Minibinder design against dihydroneopterin aldolase

The target is dihydroneopterin aldolase from Betaproteobacteria, an enzyme of folate biosynthesis. The site is largely hydrophobic and takes in the face of several strands, a segment near the N terminus and a proline-rich C-terminal tail.

Target sequence: MTSPLLIDPLLTHYRRIFLRGLCRTVRIGIHDFERAAAQRILFDIDMYVPLSDNTPQHDQIDEVVDYDFVRREVTRIIERGHIGLQETLCDAVLDALLAHPQVSAARVSTRKPDVYDDCEAVGVEAFKAKPMPPFLPTTPAP

Starting binder, 68 residues: SEIERELARVRRELDRAVDRAEALWAEVMALEFGGRVSDEARRQLEEAKEVARQRWRQAARLMERLAQ

Co-folded model of the target and the binder:
């Protein structure tokens, strides 16, 4: 009898903070009909924060990464103006999440549910991890 | 001086240990985000980090001697 793996190895060292199906109306796409009107984009987002940095001791919000940060960053990015490619949007969101000091890695998926009538959606997805956190004393440098 | 030459050697050894730790970090990340077991690579990473810390302490002691 074979049991499935029940524990994602990432969750032994990280906390996953996630949003699923975050929906925004976005000016995006290269086709004329896309340039004429905004369309729905659905975001699935995972952020991975080391448990050492995201384990509250006093039940206070400032001890953890707030998922409202994600919602604000997505809004900031889409409000810059028309975006041509989903890859551009996906990468911009991914880079913005990784700019947070406590986020070690992130996955971002975007999808257009309204473009084709013969599939549920068309989308892109990317994952990125930061370089290793500093582990040596900051002074004096070698 | 002799201290300056030893400091240069220790700095090179520190750089190599840091480079090894960074390579092991990349391996750990690839294993974990690929859904694979990473225990051995994480153990090796901690060993490489400790070698780097030892070299850093050596360099700090040599720099302190140069300041005297």
């Amino acid at each position: 009898m074979t049991s499935p793996l029940l524990i994602d190895p990432l969750l032994t060292h990280y906390r996953r903070i996630f949003l699923r199906g975050l929906c925004r109306t976005v000016r995006i796409g290269i086709h004329d009909f896309e340039r004429a009107a905004a369309q729905r984009i659905l975001f699935d987002i995972d952020m991975y924060v080391p448990l050492s940095d995201n384990t509250p001791q006093h039940d206070q919000i400032d001890e953890v990464v707030d998922y409202d940060f994600v919602r604000r960053e997505v809004t900031r990015i889409i409000e810059r103006g028309h975006i041509g490619l989903q890859e551009t949007l996906c990468d911009a969101v991914l880079d913005a999440l990784l700019a947070h000091p406590q986020v070690s890695a992130a996955r971002v998926s975007t999808r257009k549910p309204d473009v084709y009538d013969d599939c549920e959606a068309v989308g892109v997805e990317a994952f990125k991890a930061k370089p290793m956190p500093p582990f040596l004393p900051t002074t004096p440098a070698p | 001086s002799e201290i300056e030459r030893e400091l240069a050697r220790v700095r090179r050894e520190l750089d190599r240990a840091v480079d090894r730790a960074e390579a092991l970090w990349a391996e750990v990340m690839a294993l974990e985000f690929g859904g694979r077991v990473s225990d051995e690579a994480r153990r090796q990473l901690e060993e490489a980090k400790e070698v780097a810390r030892q070299r850093w302490r050596q360099a700090a002691r040599l720099m302190e001697r140069l300041a005297q």

All structures here are computed models, and the binding outcomes are predicted from them rather than measured.

The binder meets the target with two helices. On the first, F33 lies against the target's strands, while A21 and W25 meet the start of the tail. On the second, K49, A52 and W56 follow the tail outward. Each variant is made from, and compared with, the best design so far, called the baseline.

The first variant is E22L+L45I+W56F+M63F. Binder W56 rests against target L136, P137 and P142, whereas E22 and L45 only graze target M132, and M63 grazes target A141. With these mutations, the binder is predicted to end up binding worse, so the baseline stays. The model cannot place the variant reliably. A smaller ring at 56 may cover less of the tail, but any of the four mutations could be responsible.

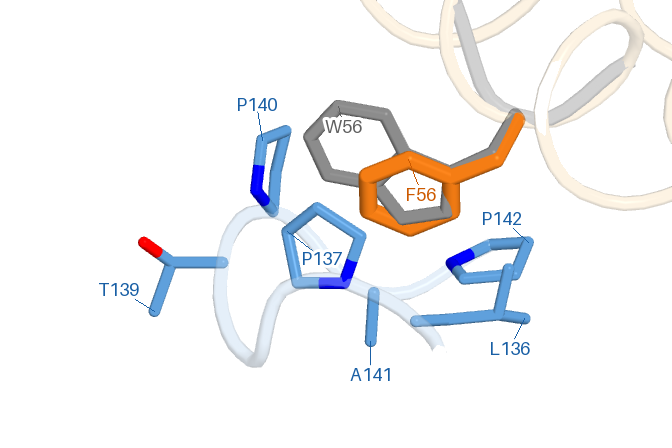
W56F overlaid on the baseline pose near target L136, P137 and P142, with the old side chain in gray, the new one in orange and target residues in blue. Each close-up shows one of several predicted models, with close polar atoms joined by dashes; the discussion ignores those that don't recur across predictions.

E22I+F33M+R42H+K49A alters both helices. Binder F33 contacts target L10, Y48, A105 and F127, R42 meets target H13, K49 meets target F135, and E22 brushes target M132. For this combination, predicted binding is lower, and it is dropped. No dependable pose emerges. Losing the aromatic ring against the strands is a plausible cause, though it cannot be separated from the other changes.

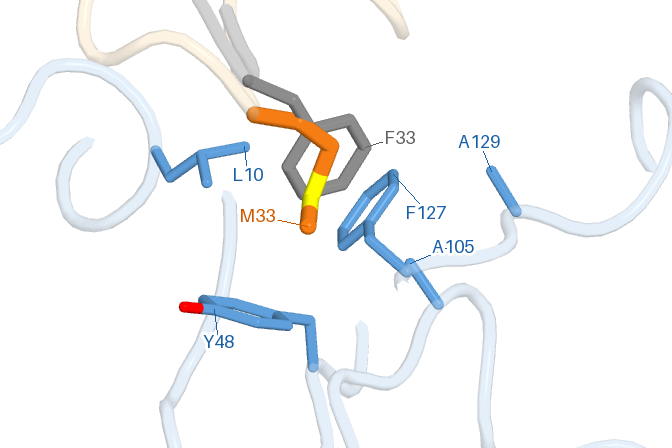
F33M overlaid on the baseline pose, among target L10, Y48, A105 and F127.

F33Y adds a hydroxyl to that same ring, which sits among target L10, Y48, A105 and F127. If we introduce it, we expect steady binding, and the baseline keeps phenylalanine. The tyrosine lies against target R107 and F127 and hydrogen-bonds to target E125, while binder M29 picks up target A129 and binder E32 picks up target P9. The new contacts seem to offset those given up.

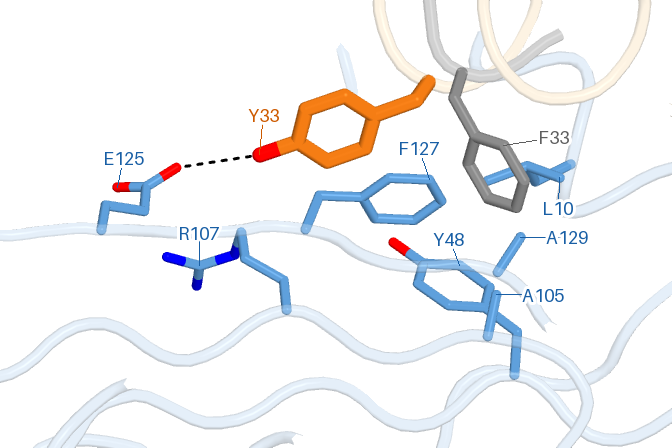
F33Y with target Y48, A105, R107, E125 and F127.

R11P+M29S+E32A+F33Y falls entirely in the first helix. Besides F33 on the strands, it replaces R11, which contacts target P142, and M29 and E32, which skim target Y14 (E32 also skims target L10 and H13). This binder is predicted to hold the target more loosely and is set aside. Its placement is uncertain. Since F33Y alone is tolerated, suspicion falls on the other three mutations, especially the proline, which lacks the backbone NH that a helix uses for hydrogen bonding.

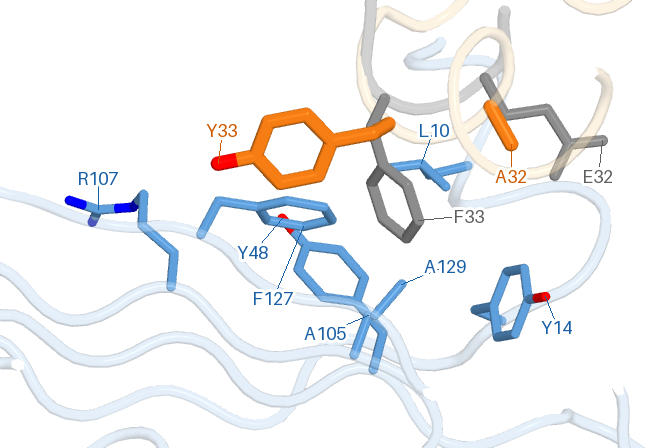
F33Y and E32A overlaid on the baseline pose, with target L10, Y14, Y48 and F127.

R11M+A52G+W56Y+M63R changes the residues along the target's tail. Binder R11 touches target P142, A52 touches target F135, W56 covers target L136, P137 and P142, and M63 just reaches target A141. For this variant, the modelled interface binds much as before, and the baseline is unchanged. Binder Y56 retains target L136 and P137 and hydrogen-bonds to the backbone of target T138. Binder M11 and R63 make no lasting contact and G52 very little, but V18 and A21 now meet target F135. Gains and losses appear to balance.

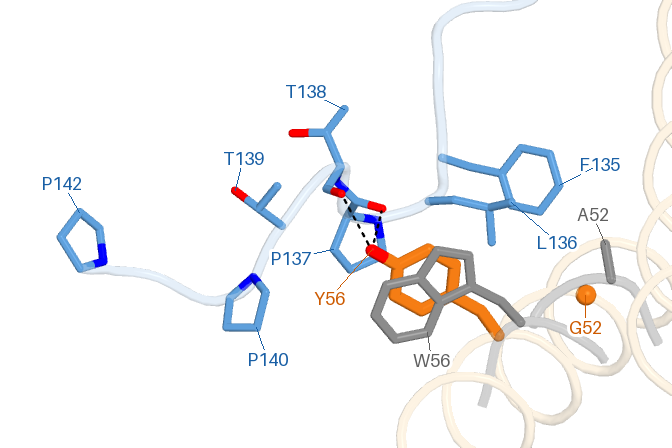
W56Y and A52G beside target F135, L136, P137 and T138.

A21L enlarges a first-helix residue whose methyl group sits against target M132. The binder ends up with worse predicted binding, so alanine stays. There is no trustworthy pose to inspect, but a reasonable inference is that the tail runs too close to the helix here to admit leucine.

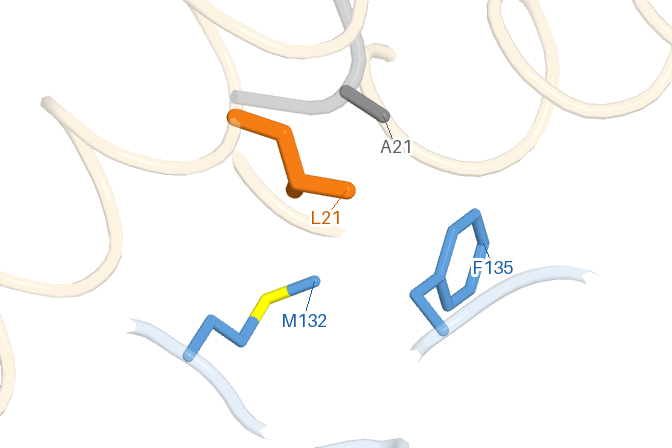
A21L with target M132 and F135.

A52H puts an imidazole on the second helix, where alanine touches target F135. For A52H, computed binding to the target is lower, and the mutation is not kept. The model settles on no clear arrangement. Glycine is tolerated here as part of a combination, which suggests that the trouble lies in histidine's bulk or polarity against a hydrophobic stretch of tail.

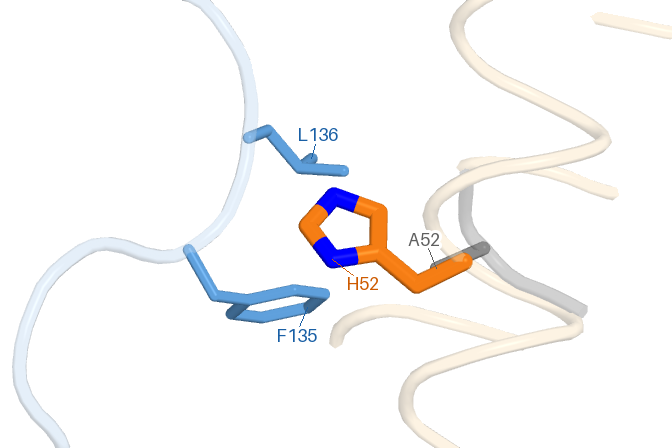
A52H overlaid on the baseline pose, next to target F135 and L136.

M29P replaces a residue late in the first helix that makes only glancing contact with target Y14. If we introduce it, the prediction is looser binding, and the baseline stands. The variant has no well-defined pose. Proline probably distorts the helix about a turn before binder F33, and it offers little reach toward the target.

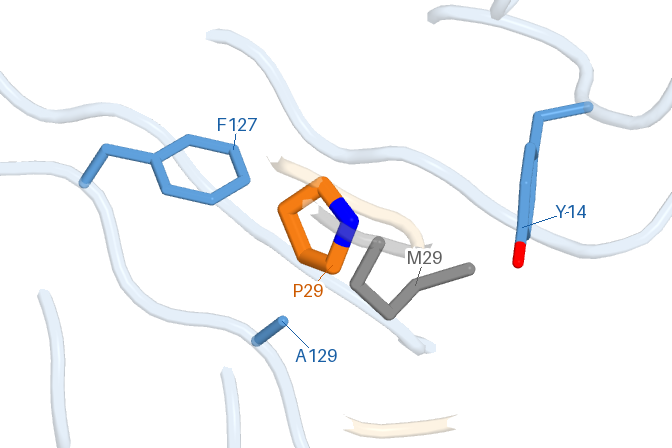
M29P overlaid on the baseline pose, with target Y14, F127 and A129.

M29W swaps the same methionine, with its light touch on target Y14, for an indole. This binder is predicted to bind the target more tightly and becomes the baseline. W29 nestles against target L11, Y14, Y48, A105 and A129, and the pose shifts. Binder V28 gains target L10, A30 gains target F127 and E32 gains target L11, while F33 lets go of target L10. The broad, rigid ring likely fills a hydrophobic hollow between the target's N-terminal helix and its strands that methionine leaves mostly empty.

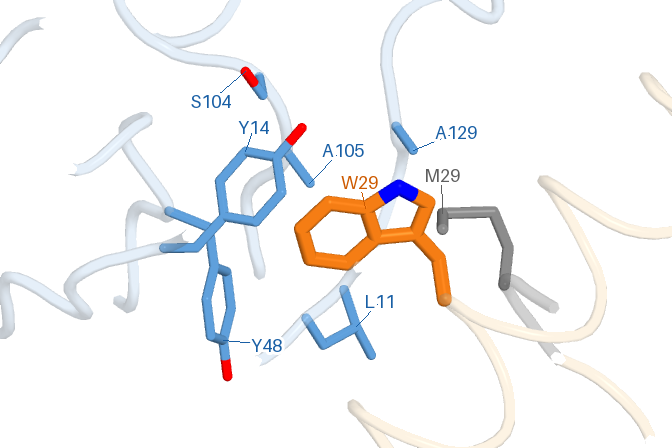
M29W among target L11, Y14, Y48, A105 and A129.

F33N puts a small amide in place of the ring, which now spans target Y48, A105, A106, R107 and F127. For the F33N variant, the interface is predicted to bind far worse, and phenylalanine is retained. The binder can no longer be placed with confidence. Taken with the earlier tolerance of tyrosine, this suggests that the patch needs a large ring to cover it, and that asparagine is too short and too polar.

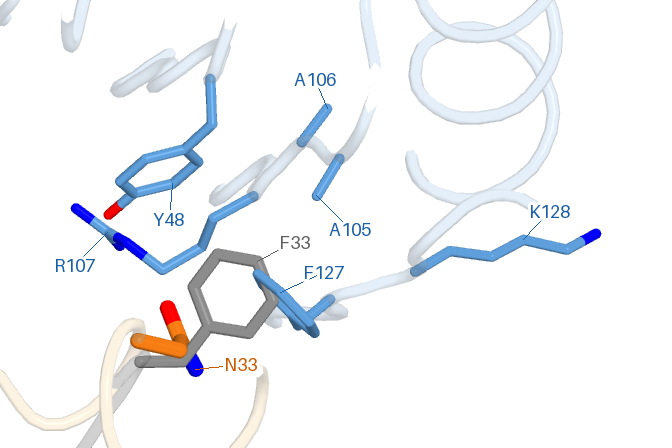
F33N with target Y48, A105, A106, R107 and F127.

E40D shortens an acidic side chain early in the second helix that has no regular contact with the target. The binder is expected to end up binding about as well as before, and the mutation is not adopted. Aspartate also stays clear of the target, so keeping the charge at a position outside the interface probably changes little.

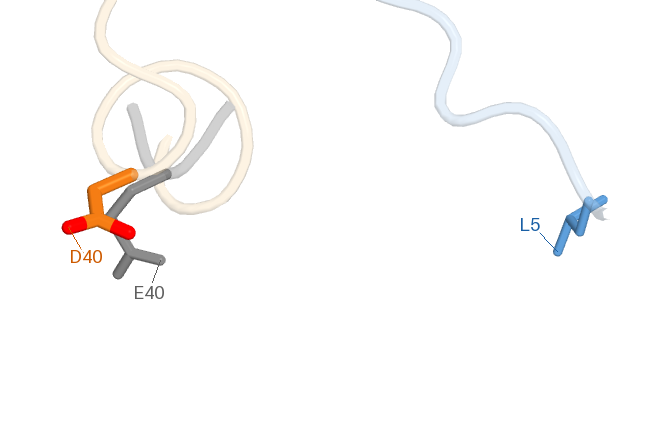
E40D with target L5.

Next is R11L+E22M+W29V+L45V. Binder W29 lies among target L11, Y14, Y48, A105 and A129, R11 touches target P142, and E22 and L45 brush target M132. For this set, predicted binding is far lower, and the baseline holds. No reliable pose is found. Valine is much smaller than tryptophan and less suited to a helix, so it would be expected to vacate the hollow, although the other mutations may contribute.

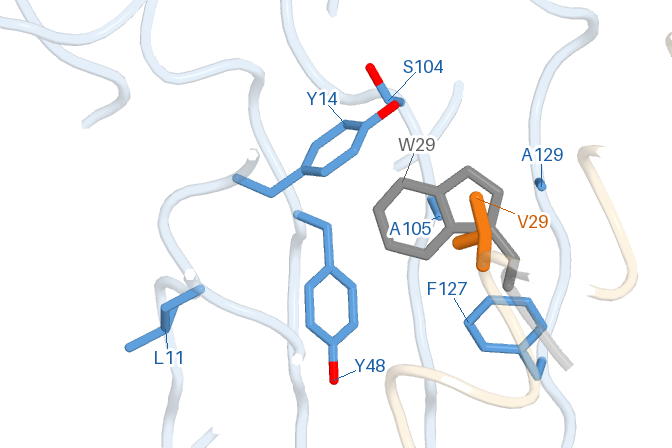
W29V with target L11, Y14, Y48, A105 and A129.

L14W enlarges a first-helix residue that only just reaches target L136 and P142. If we introduce it, we see much looser binding in the prediction, and it is discarded. The tryptophan does contact target L136 and T139, but binder R11 and A59 lose target P142, and binder K49 loses target M132. The bulky ring may push the tail off its path along the binder, so that a local gain costs contacts on either side.

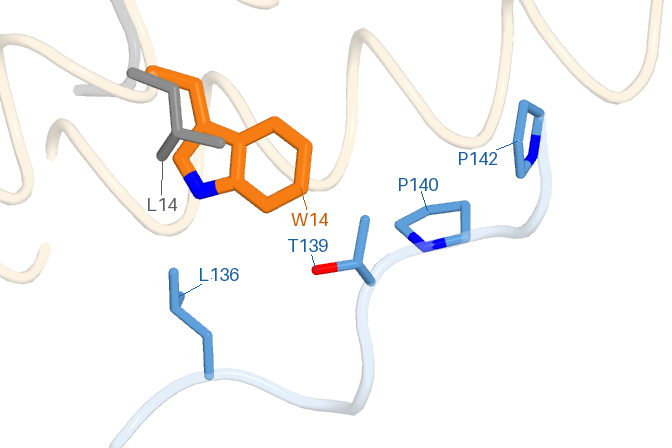
L14W with target L136, T139, P140 and P142.

R42E reverses a charge on the second helix, where arginine leans on target P9. With R42E, the binder is modelled as binding more tightly, and this becomes the baseline, with M29W carried along. E42 keeps target P9 and hydrogen-bonds to the backbone of target L10, while binder E32 gains a hydrogen bond to target Y48. Backbone NH groups are exposed at the start of a helix, so the carboxylate plausibly caps the target's short helix in a way that arginine cannot.

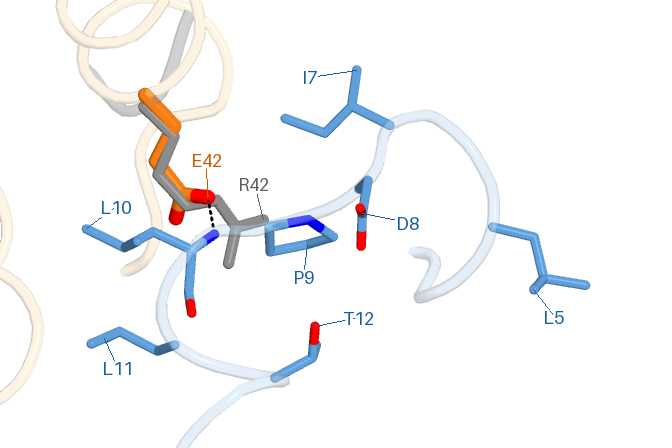
R42E beside target D8, P9, L10 and L11.

R43A trims the neighbouring binder arginine, which has only a marginal contact with target I7. For the R43A variant, the interface is predicted to bind about the same, and arginine stays. Alanine makes no persistent contact, so the original touch probably contributes little.

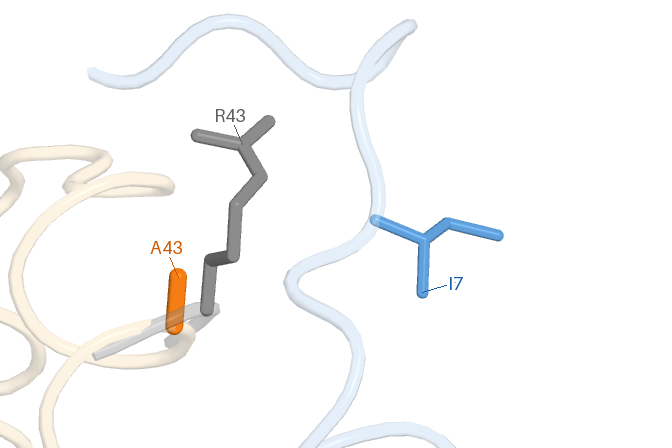
R43A with target I7.

L14M+W25Y+E46Y+M63A changes two residues on each helix. Binder W25 contacts target L10, P131, M132 and P133 and hydrogen-bonds to the backbone of target K130. Binder L14 grazes target L136, M63 lies against target A141 and P142, and E46 has no consistent partner. With all four mutations, the binder ends up with better predicted binding, and the set joins the baseline. Y25 keeps target L10, M132 and P133 but lacks the hydrogen bond. Binder M14 settles against target L136, Y46 reaches target I7 and D8, and A63 retains target P142. Binder V18, F33 and E42 also gain packing against target F135, K128 and L10, respectively. Extra surface buried by Y46 and a flexible fit by M14 are plausible contributors, but no mutation can be credited alone.

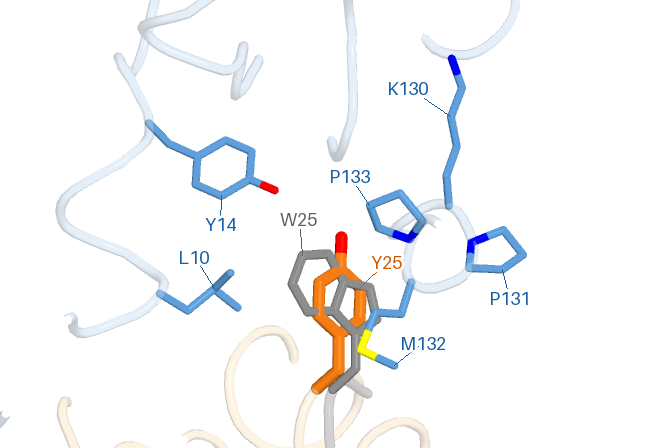
W25Y with target L10, K130, P131, M132 and P133.

Y25R+W29F+F33S+W56A replaces four binder aromatics. Y25 touches target L10, M132 and P133, W29 occupies the hollow by target Y14 and Y48, and F33 covers the strands around target A105 and F127. Binder W56 lies on target L136, P137 and P140, with a hydrogen bond to the P137 backbone. For this variant, computed binding is far lower, and none of it is kept. The model finds no convincing pose. Removing so much ring surface at once probably weakens the hold on both strands and tail, though each mutation's share is unknown.

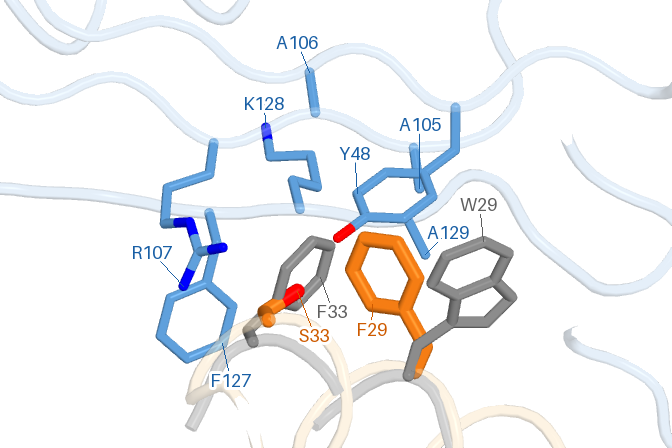
W29F and F33S overlaid on the baseline pose, with target Y48, A105, R107, F127 and A129.

The best design overall is the starting binder plus L14M+W25Y+M29W+R42E+E46Y+M63A. It is predicted to bind far better than the start, and its interface is modelled with confidence.

Final sequence: SEIERELARVRREMDRAVDRAEALYAEVWALEFGGRVSDEAERQLYEAKEVARQRWRQAARLAERLAQ

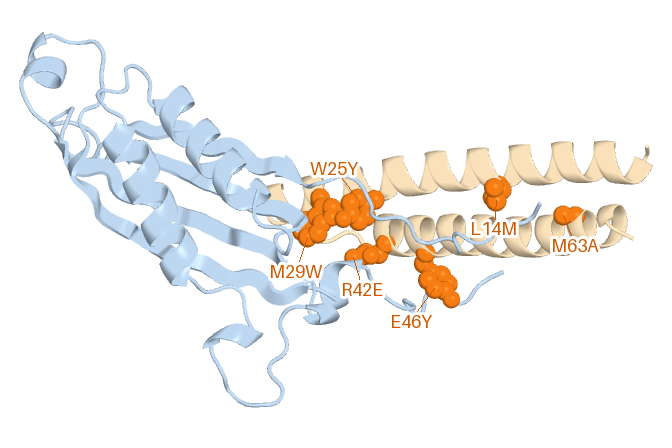
The final complex, with the target in pale blue, the binder in pale orange and the side chains that differ from the start as orange spheres.

Against this target, the predictions favor large aromatics on the strand face: tryptophan at binder position 29, in the hollow lined by target L11, Y14, Y48, A105 and A129, and phenylalanine at 33, where tyrosine is comparable in the starting design. At the target's N-terminal segment they favor glutamate at binder position 42, which can accept hydrogen bonds from the backbone of target L10 and L11. Binder Y46 extends that contact, though its support comes only from a combination.

Along the target's tail, the favored designs keep aromatics at binder positions 25 and 56, small residues at 21 and 52, and a medium-sized hydrophobic side chain at 14. The mutations tried at 40 and 43 make little difference. The predictions argue against proline within the first helix, a small polar residue at 33, combinations that strip away the interface rings, and too much bulk at 14, 21 or 52, where the tail appears to need room.